# Interface edits in a minibinder against an M48 family metallopeptidase

A helical histidine, followed directly by a glutamate, lay at the heart of the site on the target, an M48 family metallopeptidase from Sulfolobaceae. A 73-residue minibinder paired its strand with a nearby target strand and set its first helix against a charged patch. All structures and binding outcomes here were predicted by a model's assessment of the interface, and none was measured.

Target sequence: MPTLDTPHSILNEVIRDVLKRWGKSTRAEVQLMPFNPSILGFVRAGQETIYVNTVPLSGVNHDNLGQYLYVVILHEYLHLLGVADEREVRRMTLEIVDEKFGESSFAHNLSLNLADPRDVMLMNSWKNGRPHTYM

Starting binder sequence: SRRKRRELIALYEEWEDLEGELGGDPKFNEHLKKNGVPFVFFNEKNPLNDAQFDELIDLYRAILATIKAFMAQ

The predicted pose of the binder on its target:
């Protein structure tokens, strides 16, 4: 039976997991609020609060809420630790998610399938004239 | 609209490239902190109306202006 976790409990889990894997931690808080639906979450450099968007969150299947929150919170927590490079954050996220949940998990698929607009455009532009089959 | 989506992608691409080039520089990181630059987890699969596109375009334009101010020092 899946266990429902609060955003705060998941943040604590993220902090623990990152500390165990990379030996780093920073103070962080989490707050839920609505904003532009294309943004899953954000932080501001120099601040401590991870904002999780309730709009896309409301569409997440109940059984997947814990893993969804883990991925979003982890992504932003890595930025709080000082990782500015989005590509690096995506790589680090996938590494820890695969260790924690496995390569067949919802979290793994979420981490891979959230493409920024540049990745979608680059993929489409390099194909040898064949129709776009993804996304 | 398709035009606004292309503009957003171009801005995002420029932003990601500059962060990749500058991200290892402690002075850049302090500049980001001083200016409260947002790090945004973007989901391209959500459909957007024109106002939502404009909001994101304005966001990335402001972020890029902040980064370019750092580079001009």
């Amino acid at each position: 039976m899946p266990t429902l976790d609060t955003p705060h409990s998941i943040l604590n889990e993220v902090i623990r997991d990152v500390l165990k894997r990379w030996g780093k931690s920073t103070r962080a808080e989490v707050q839920l609020m609505p904003f532009n639906p294309s943004i899953l979450g954000f932080v501001r450099a120099g601040q401590e609060t991870i904002y999780v968007n309730t709009v896309p969150l409301s569409g997440v299947n109940h059984d997947n809420l814990g893993q969804y929150l883990y991925v979003v919170i982890l992504h932003e927590y890595l930025h709080l630790l000082g990782v500015a490079d989005e590509r690096e954050v995506r790589r680090m996220t996938l590494e820890i998610v695969d260790e924690k949940f496995g390569e067949s998990s919802f979290a793994h698929n979420l981490s891979l399938n959230l493409a920024d607009p540049r990745d979608v455009m680059l993929m489409n532009s390099w194909k040898n004239g064949r129709p776009h089959t993804y996304m | 609209s398709r035009r606004k989506r292309r503009e957003l992608i171009a801005l995002y691409e420029e932003w990601e490239d500059l962060e990749g080039e500058l991200g290892g520089d402690p002075k850049f990181n302090e500049h980001l902190k001083k200016n409260g630059v947002p790090f945004v987890f973007f989901n391209e699969k959500n459909p957007l109306n024109d106002a939502q596109f404009d909001e994101l375009i304005d966001l990335y334009r402001a972020i890029l202006a902040t980064i370019k101010a750092f580079m001009a020092q």

Each design was made by editing the best design so far and was compared with it.

## The strand and its flanking helices

The edit F39Y added a hydroxyl to binder Phe39, which paired backbones with target Val43 and lay against Val43, Ala45, His79 and Ala84. Computed binding stayed about level, and the edit was not kept. Tyrosine made the same contacts, suggesting that the hydroxyl added little to the ring.

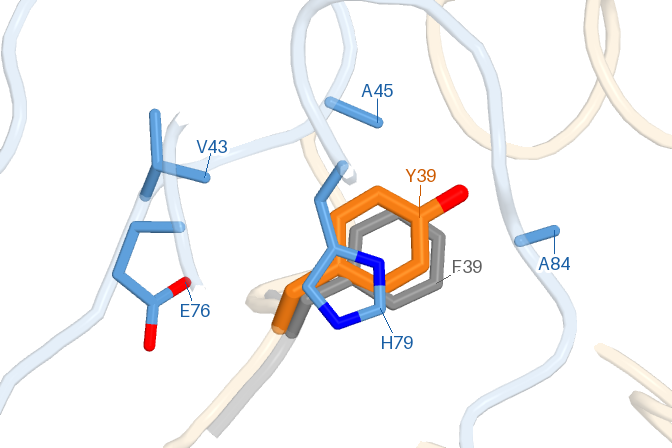
F39Y, with the old side chain in gray, the new in orange, and target Val43, Ala45, His79 and Ala84 in blue. Only one of the repeated predictions is pictured each time, with dashes for its possible hydrogen bonds; the text goes by what most predictions agree on, which may be fewer bonds.

The next design combined E13W, L32V and K33H. Binder Glu13 in the first helix had touched target Arg118, while in the second helix Leu32 had grazed target Ala45 and Ala84, and Lys33 had met Ala45 and Gly46. The design underperformed by a wide margin in silico. It could not be placed reliably, so contacts offered no explanation.

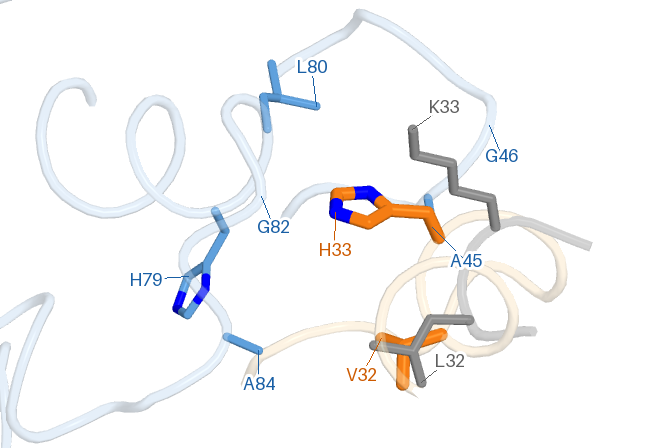
K33H and L32V near target Ala45, Gly46, His79 and Ala84.

L32M and K45N altered peripheral binder residues: Leu32 again, and loop residue Lys45, which had brushed target Asn113. Computed binding went down sharply. No dependable arrangement emerged, and such light original contacts did not account for the loss.

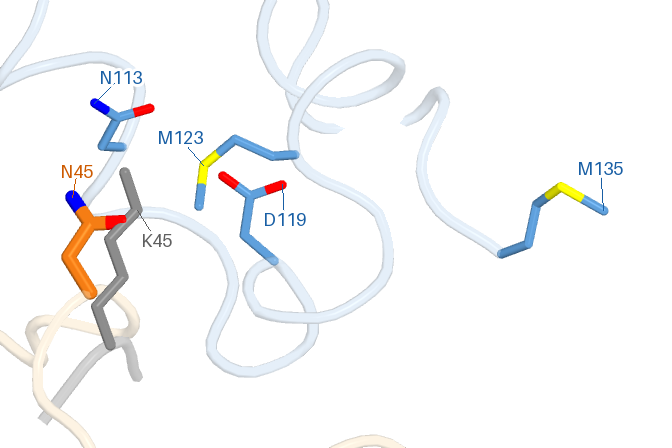
K45N near target Asn113, Asp119, Met123 and Met135.

In the binder's third helix, L56Y replaced a leucine resting on target Asn36 and Ile39. This design underperformed in silico. Tyrosine traded those contacts for a hydrogen bond to target Ser38, which binder Leu48 no longer touched. Leucine probably fitted this target loop better than the bulky ring.

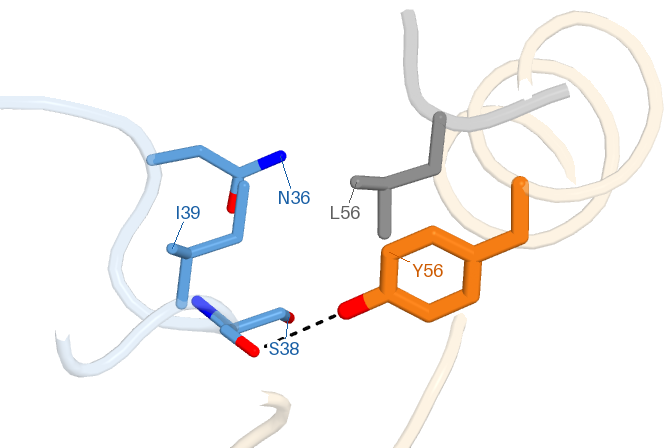
L56Y beside target Asn36, Ser38 and Ile39.

D17L removed a first-helix aspartate that had formed a salt bridge with target Arg118. Computed binding was essentially unchanged, and the starting design stayed in place. Leucine found no lasting partner, but binder Asn46 gained a hydrogen bond to that arginine, perhaps compensating.

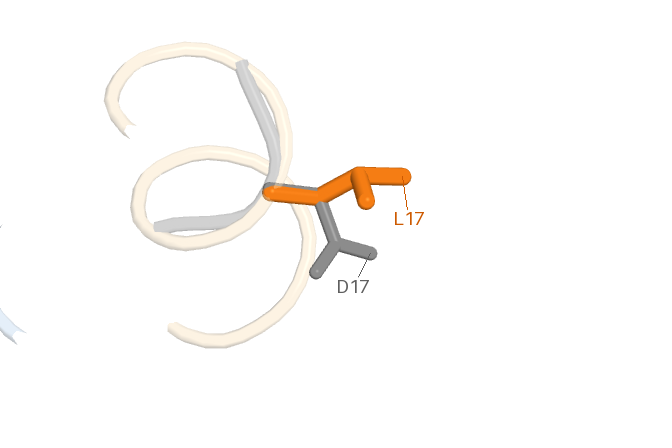
D17L, with the old binder superimposed on the new pose and no target residue near enough to draw.

E16D, D17W and L56N came together. Binder Glu16 had touched target Arg87 and formed salt bridges with Arg90 and Arg118; Asp17 had also paired with target Arg118, and Leu56 had covered target Asn36 and Ile39. The design greatly underperformed in silico. Its placement was uncertain, though shortening one acid and removing another may have weakened the pairing with the arginines.

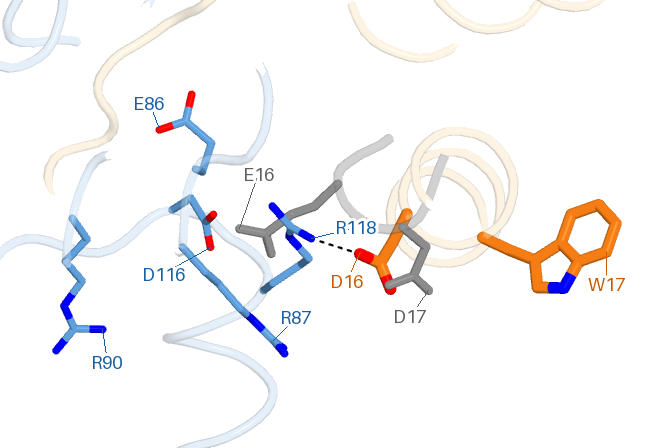
E16D and D17W near target Arg87, Arg90, Asp116 and Arg118.

## The pocket beside target His75 and its surroundings

Another design joined D17L, at the aspartate facing target Arg118, with F41Y and E55N. Binder Phe41 had reached from the strand into a pocket of target Leu40, Val71, Val72, His75 and Leu114, and Glu55 had hydrogen-bonded to target Asn36. Computed binding fell steeply, leaving no trustworthy pose. Since D17L alone had been neutral, a hydroxyl in the largely nonpolar pocket was a plausible cause, though it was not separated from E55N.

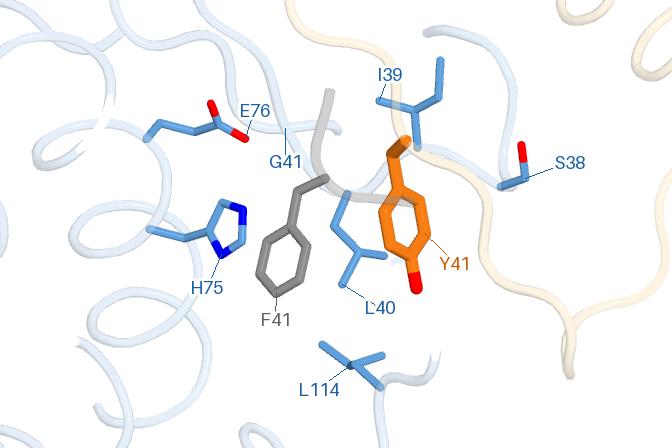
F41Y, superimposed on the earlier design's pose, near target Leu40, His75, Glu76 and Leu114.

F41L alone exchanged the same pocket ring for a smaller aliphatic side chain. It outperformed the start in silico and became the best design so far. Leucine lost touch with target Val71 but kept the other pocket contacts and the backbone hydrogen bonds to Leu40, Gly41 and Glu76. The pocket apparently did not require an aromatic ring.

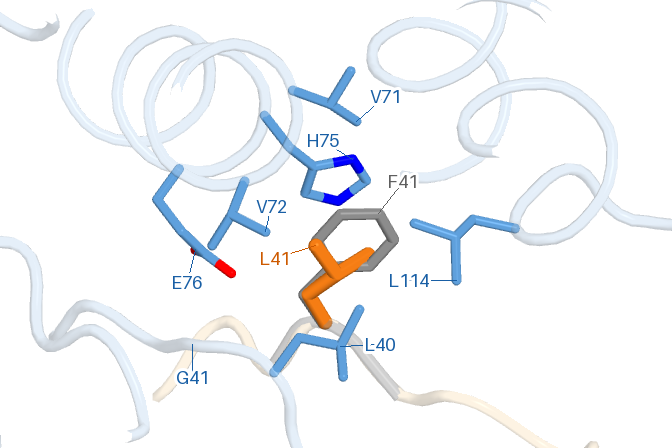
F41L among target Leu40, Val71, Val72, His75 and Leu114.

L41H, F42V and L48H changed that pocket leucine along with binder Phe42 and Leu48, both beside target Ser38. A large drop in computed binding followed. The complex was too uncertain to interpret, although burying a polar histidine may have been costly.

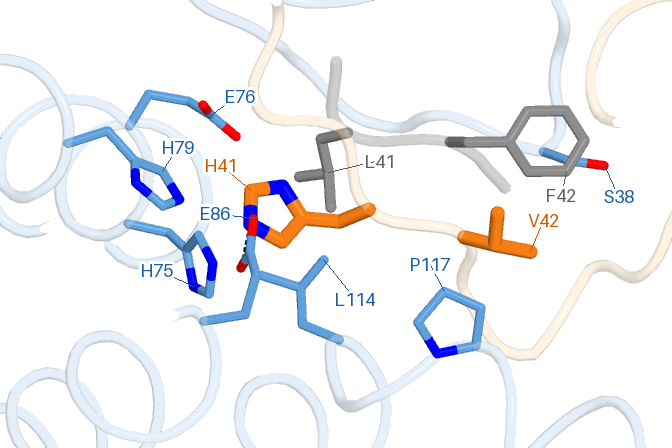
L41H and F42V near target Ser38, His75, Glu76 and Leu114.

K33M and E55H replaced the binder lysine against target Ala45 and Gly46 and the glutamate bonded to target Asn36. In silico, the pair underperformed heavily. Both new residues preserved those contacts, leaving the loss largely unexplained, though binder Glu19 now lay near the like-charged target Asp85.

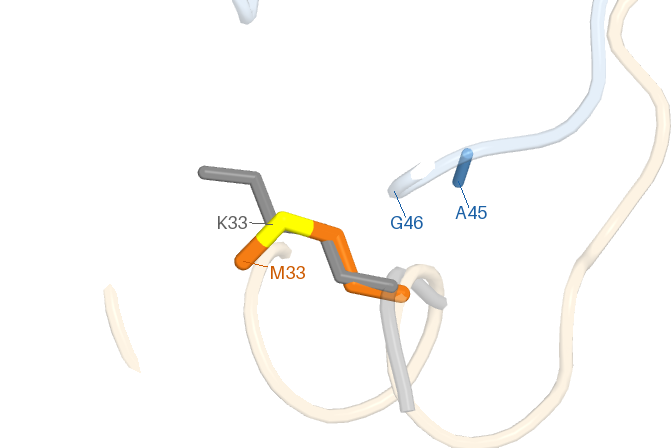
K33M beside target Ala45 and Gly46.

N43Y enlarged a binder loop residue that paired backbones with target Ser38 and touched Leu40 and Leu114. Computed binding hardly moved, and the edit was set aside. Tyrosine retained these interactions, consistent with a position that worked mainly through its backbone.

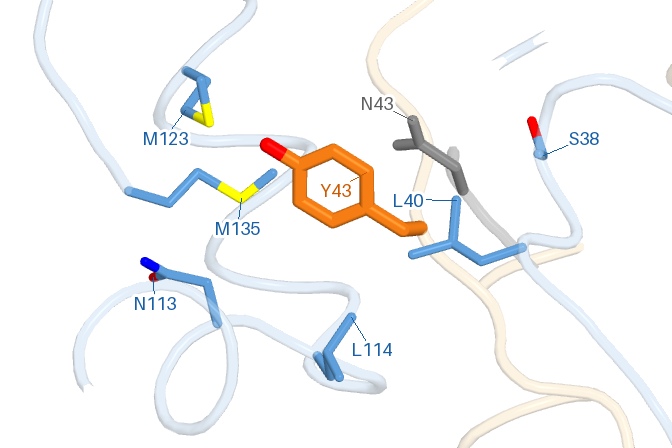
N43Y near target Ser38, Leu40, Asn113 and Leu114.

## The target's charged patch and Ser38 loop

E19I replaced a first-helix glutamate that touched target Ala84 and hydrogen-bonded to the backbone of Glu86, close to that residue's negative charge. Computed binding went up, and the edit was carried forward. Isoleucine lay against target Ala84 and Asp85, and relief of charge repulsion probably outweighed the lost hydrogen bond.

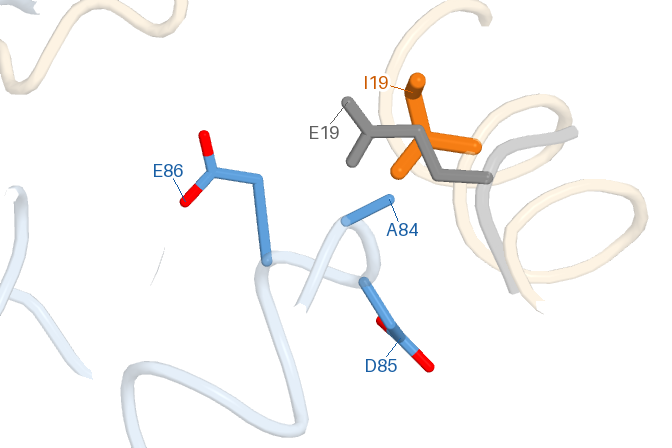
E19I beside target Ala84, Asp85 and Glu86.

G23S, L41F and F42I followed. Binder Gly23 had skimmed target Ala84, Leu41 had occupied the pocket, and Phe42 had made only faint contact with target Ser38 and Leu114. This combination outperformed the best design so far in silico and replaced it. Ser23 met target Ala84 and Asp85, Phe41 regained target Val71, and Ile42 settled against target Ser38. Closer packing may have helped, but the joint change did not establish phenylalanine as preferable to leucine.

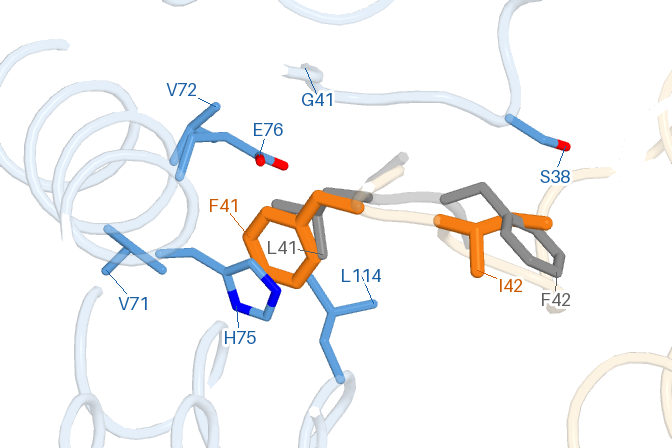
L41F and F42I near target Ser38, Val71, Val72 and His75.

N46A trimmed a binder loop asparagine that touched target Ser38 and hydrogen-bonded to the backbone of Pro37. Computed binding rose, and alanine was retained. It kept the Ser38 contact without the hydrogen bond, suggesting that a small side chain sufficed, although the contacts did not explain the gain.

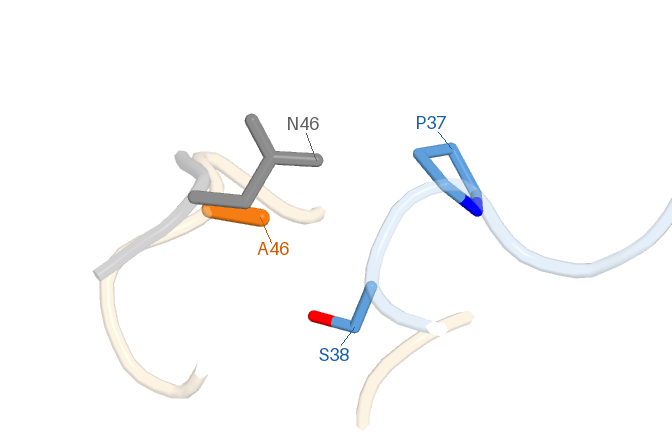
N46A beside target Pro37 and Ser38.

G20R and L48S altered a first-helix glycine just within reach of target Asp85 and a loop leucine lying on target Pro37 and Ser38. The design underperformed severely in silico. Arg20 formed a salt bridge with target Asp85 but approached the positive Arg87 and Arg118, while Ser48 held no stable contact. Repulsion, lost packing or both could have been responsible.

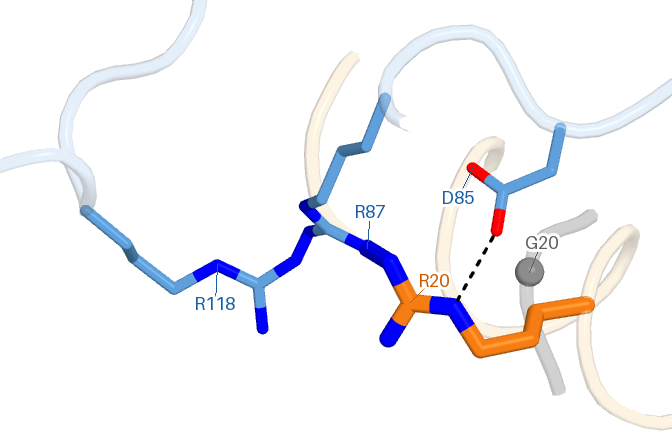
G20R near target Asp85, Arg87 and Arg118.

E16N and A46L changed binder Glu16, by then salt-bridged to target Arg87 and Arg90, and the alanine against target Ser38. Computed binding went far down. Asn16 only grazed target Glu86 and Arg87, Leu46 touched target Pro37 and Ser38, and binder Asn43 lost a hydrogen bond to that serine. The missing salt bridges were a likely cause, although crowding in the loop could have contributed.

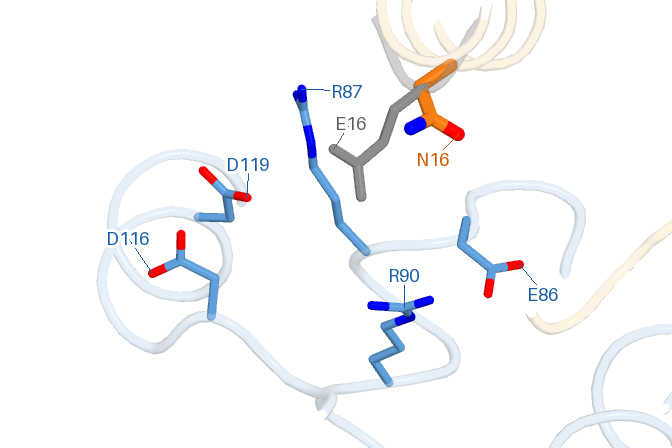
E16N near target Glu86, Arg87 and Arg90.

W15Y and E44L replaced a first-helix tryptophan resting on target Glu86 and a loop glutamate in marginal contact with target Pro117. The result outperformed the best design so far in silico, and both edits were kept. Tyr15 added a hydrogen bond to target Glu86, Leu44 only brushed target Asn113, and Phe41 lost contact with target Leu114. A hydroxyl facing the acid plausibly helped, but neither edit was tested alone.

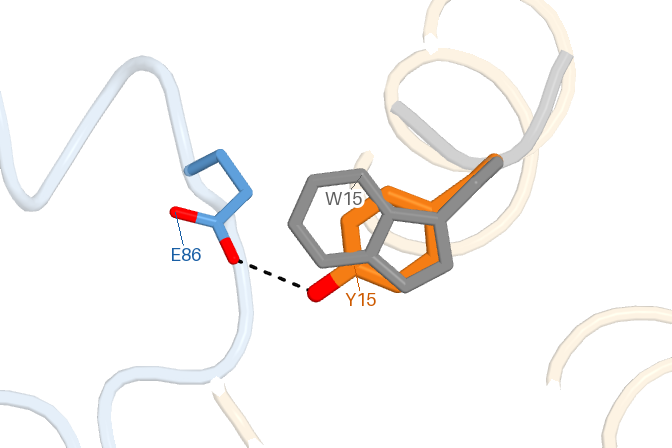
W15Y beside target Glu86.

## The interface as a whole

That last design was the best overall and far outperformed the start in silico. It carried W15Y, E19I, G23S, F42I, E44L and N46A, with position 41 back at phenylalanine.

Final binder sequence: SRRKRRELIALYEEYEDLIGELSGDPKFNEHLKKNGVPFVFINLKAPLNDAQFDELIDLYRAILATIKAFMAQ

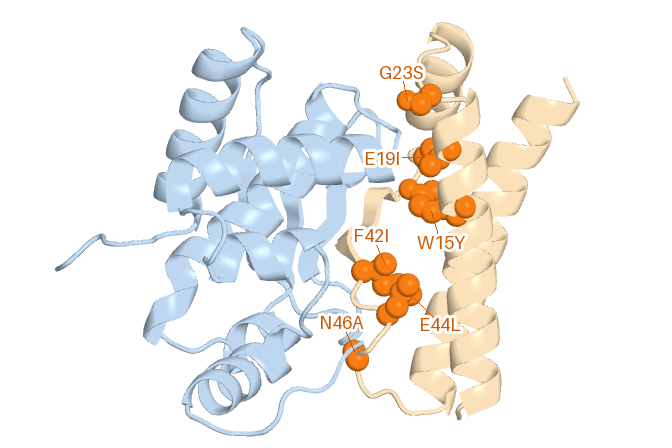
The final complex, with the target in pale blue, the binder in pale orange and side chains that differ from the start as orange spheres.

The predictions favored a binder whose backbone paired along target Ser38 to Ala45, with an aromatic ring at binder position 39 and leucine or phenylalanine at 41 in the pocket beside target His75. At the charged patch, they favored binder Glu16 facing the target's arginines and a nonpolar residue at 19 beside its acids. Binder Tyr15, Ser23, Ile42 and Leu44 were supported only in combinations. Along target Asn36 to Ile39, the preferred binder had alanine at 46 and leucines at 48 and 56.

The predictions argued against tyrosine at binder position 56. Less certainly, because the edits came in groups, they also disfavored polar side chains at 41 or 48, arginine at 20, shortening or neutralizing Glu16, and replacing Leu32, Lys33 or Glu55.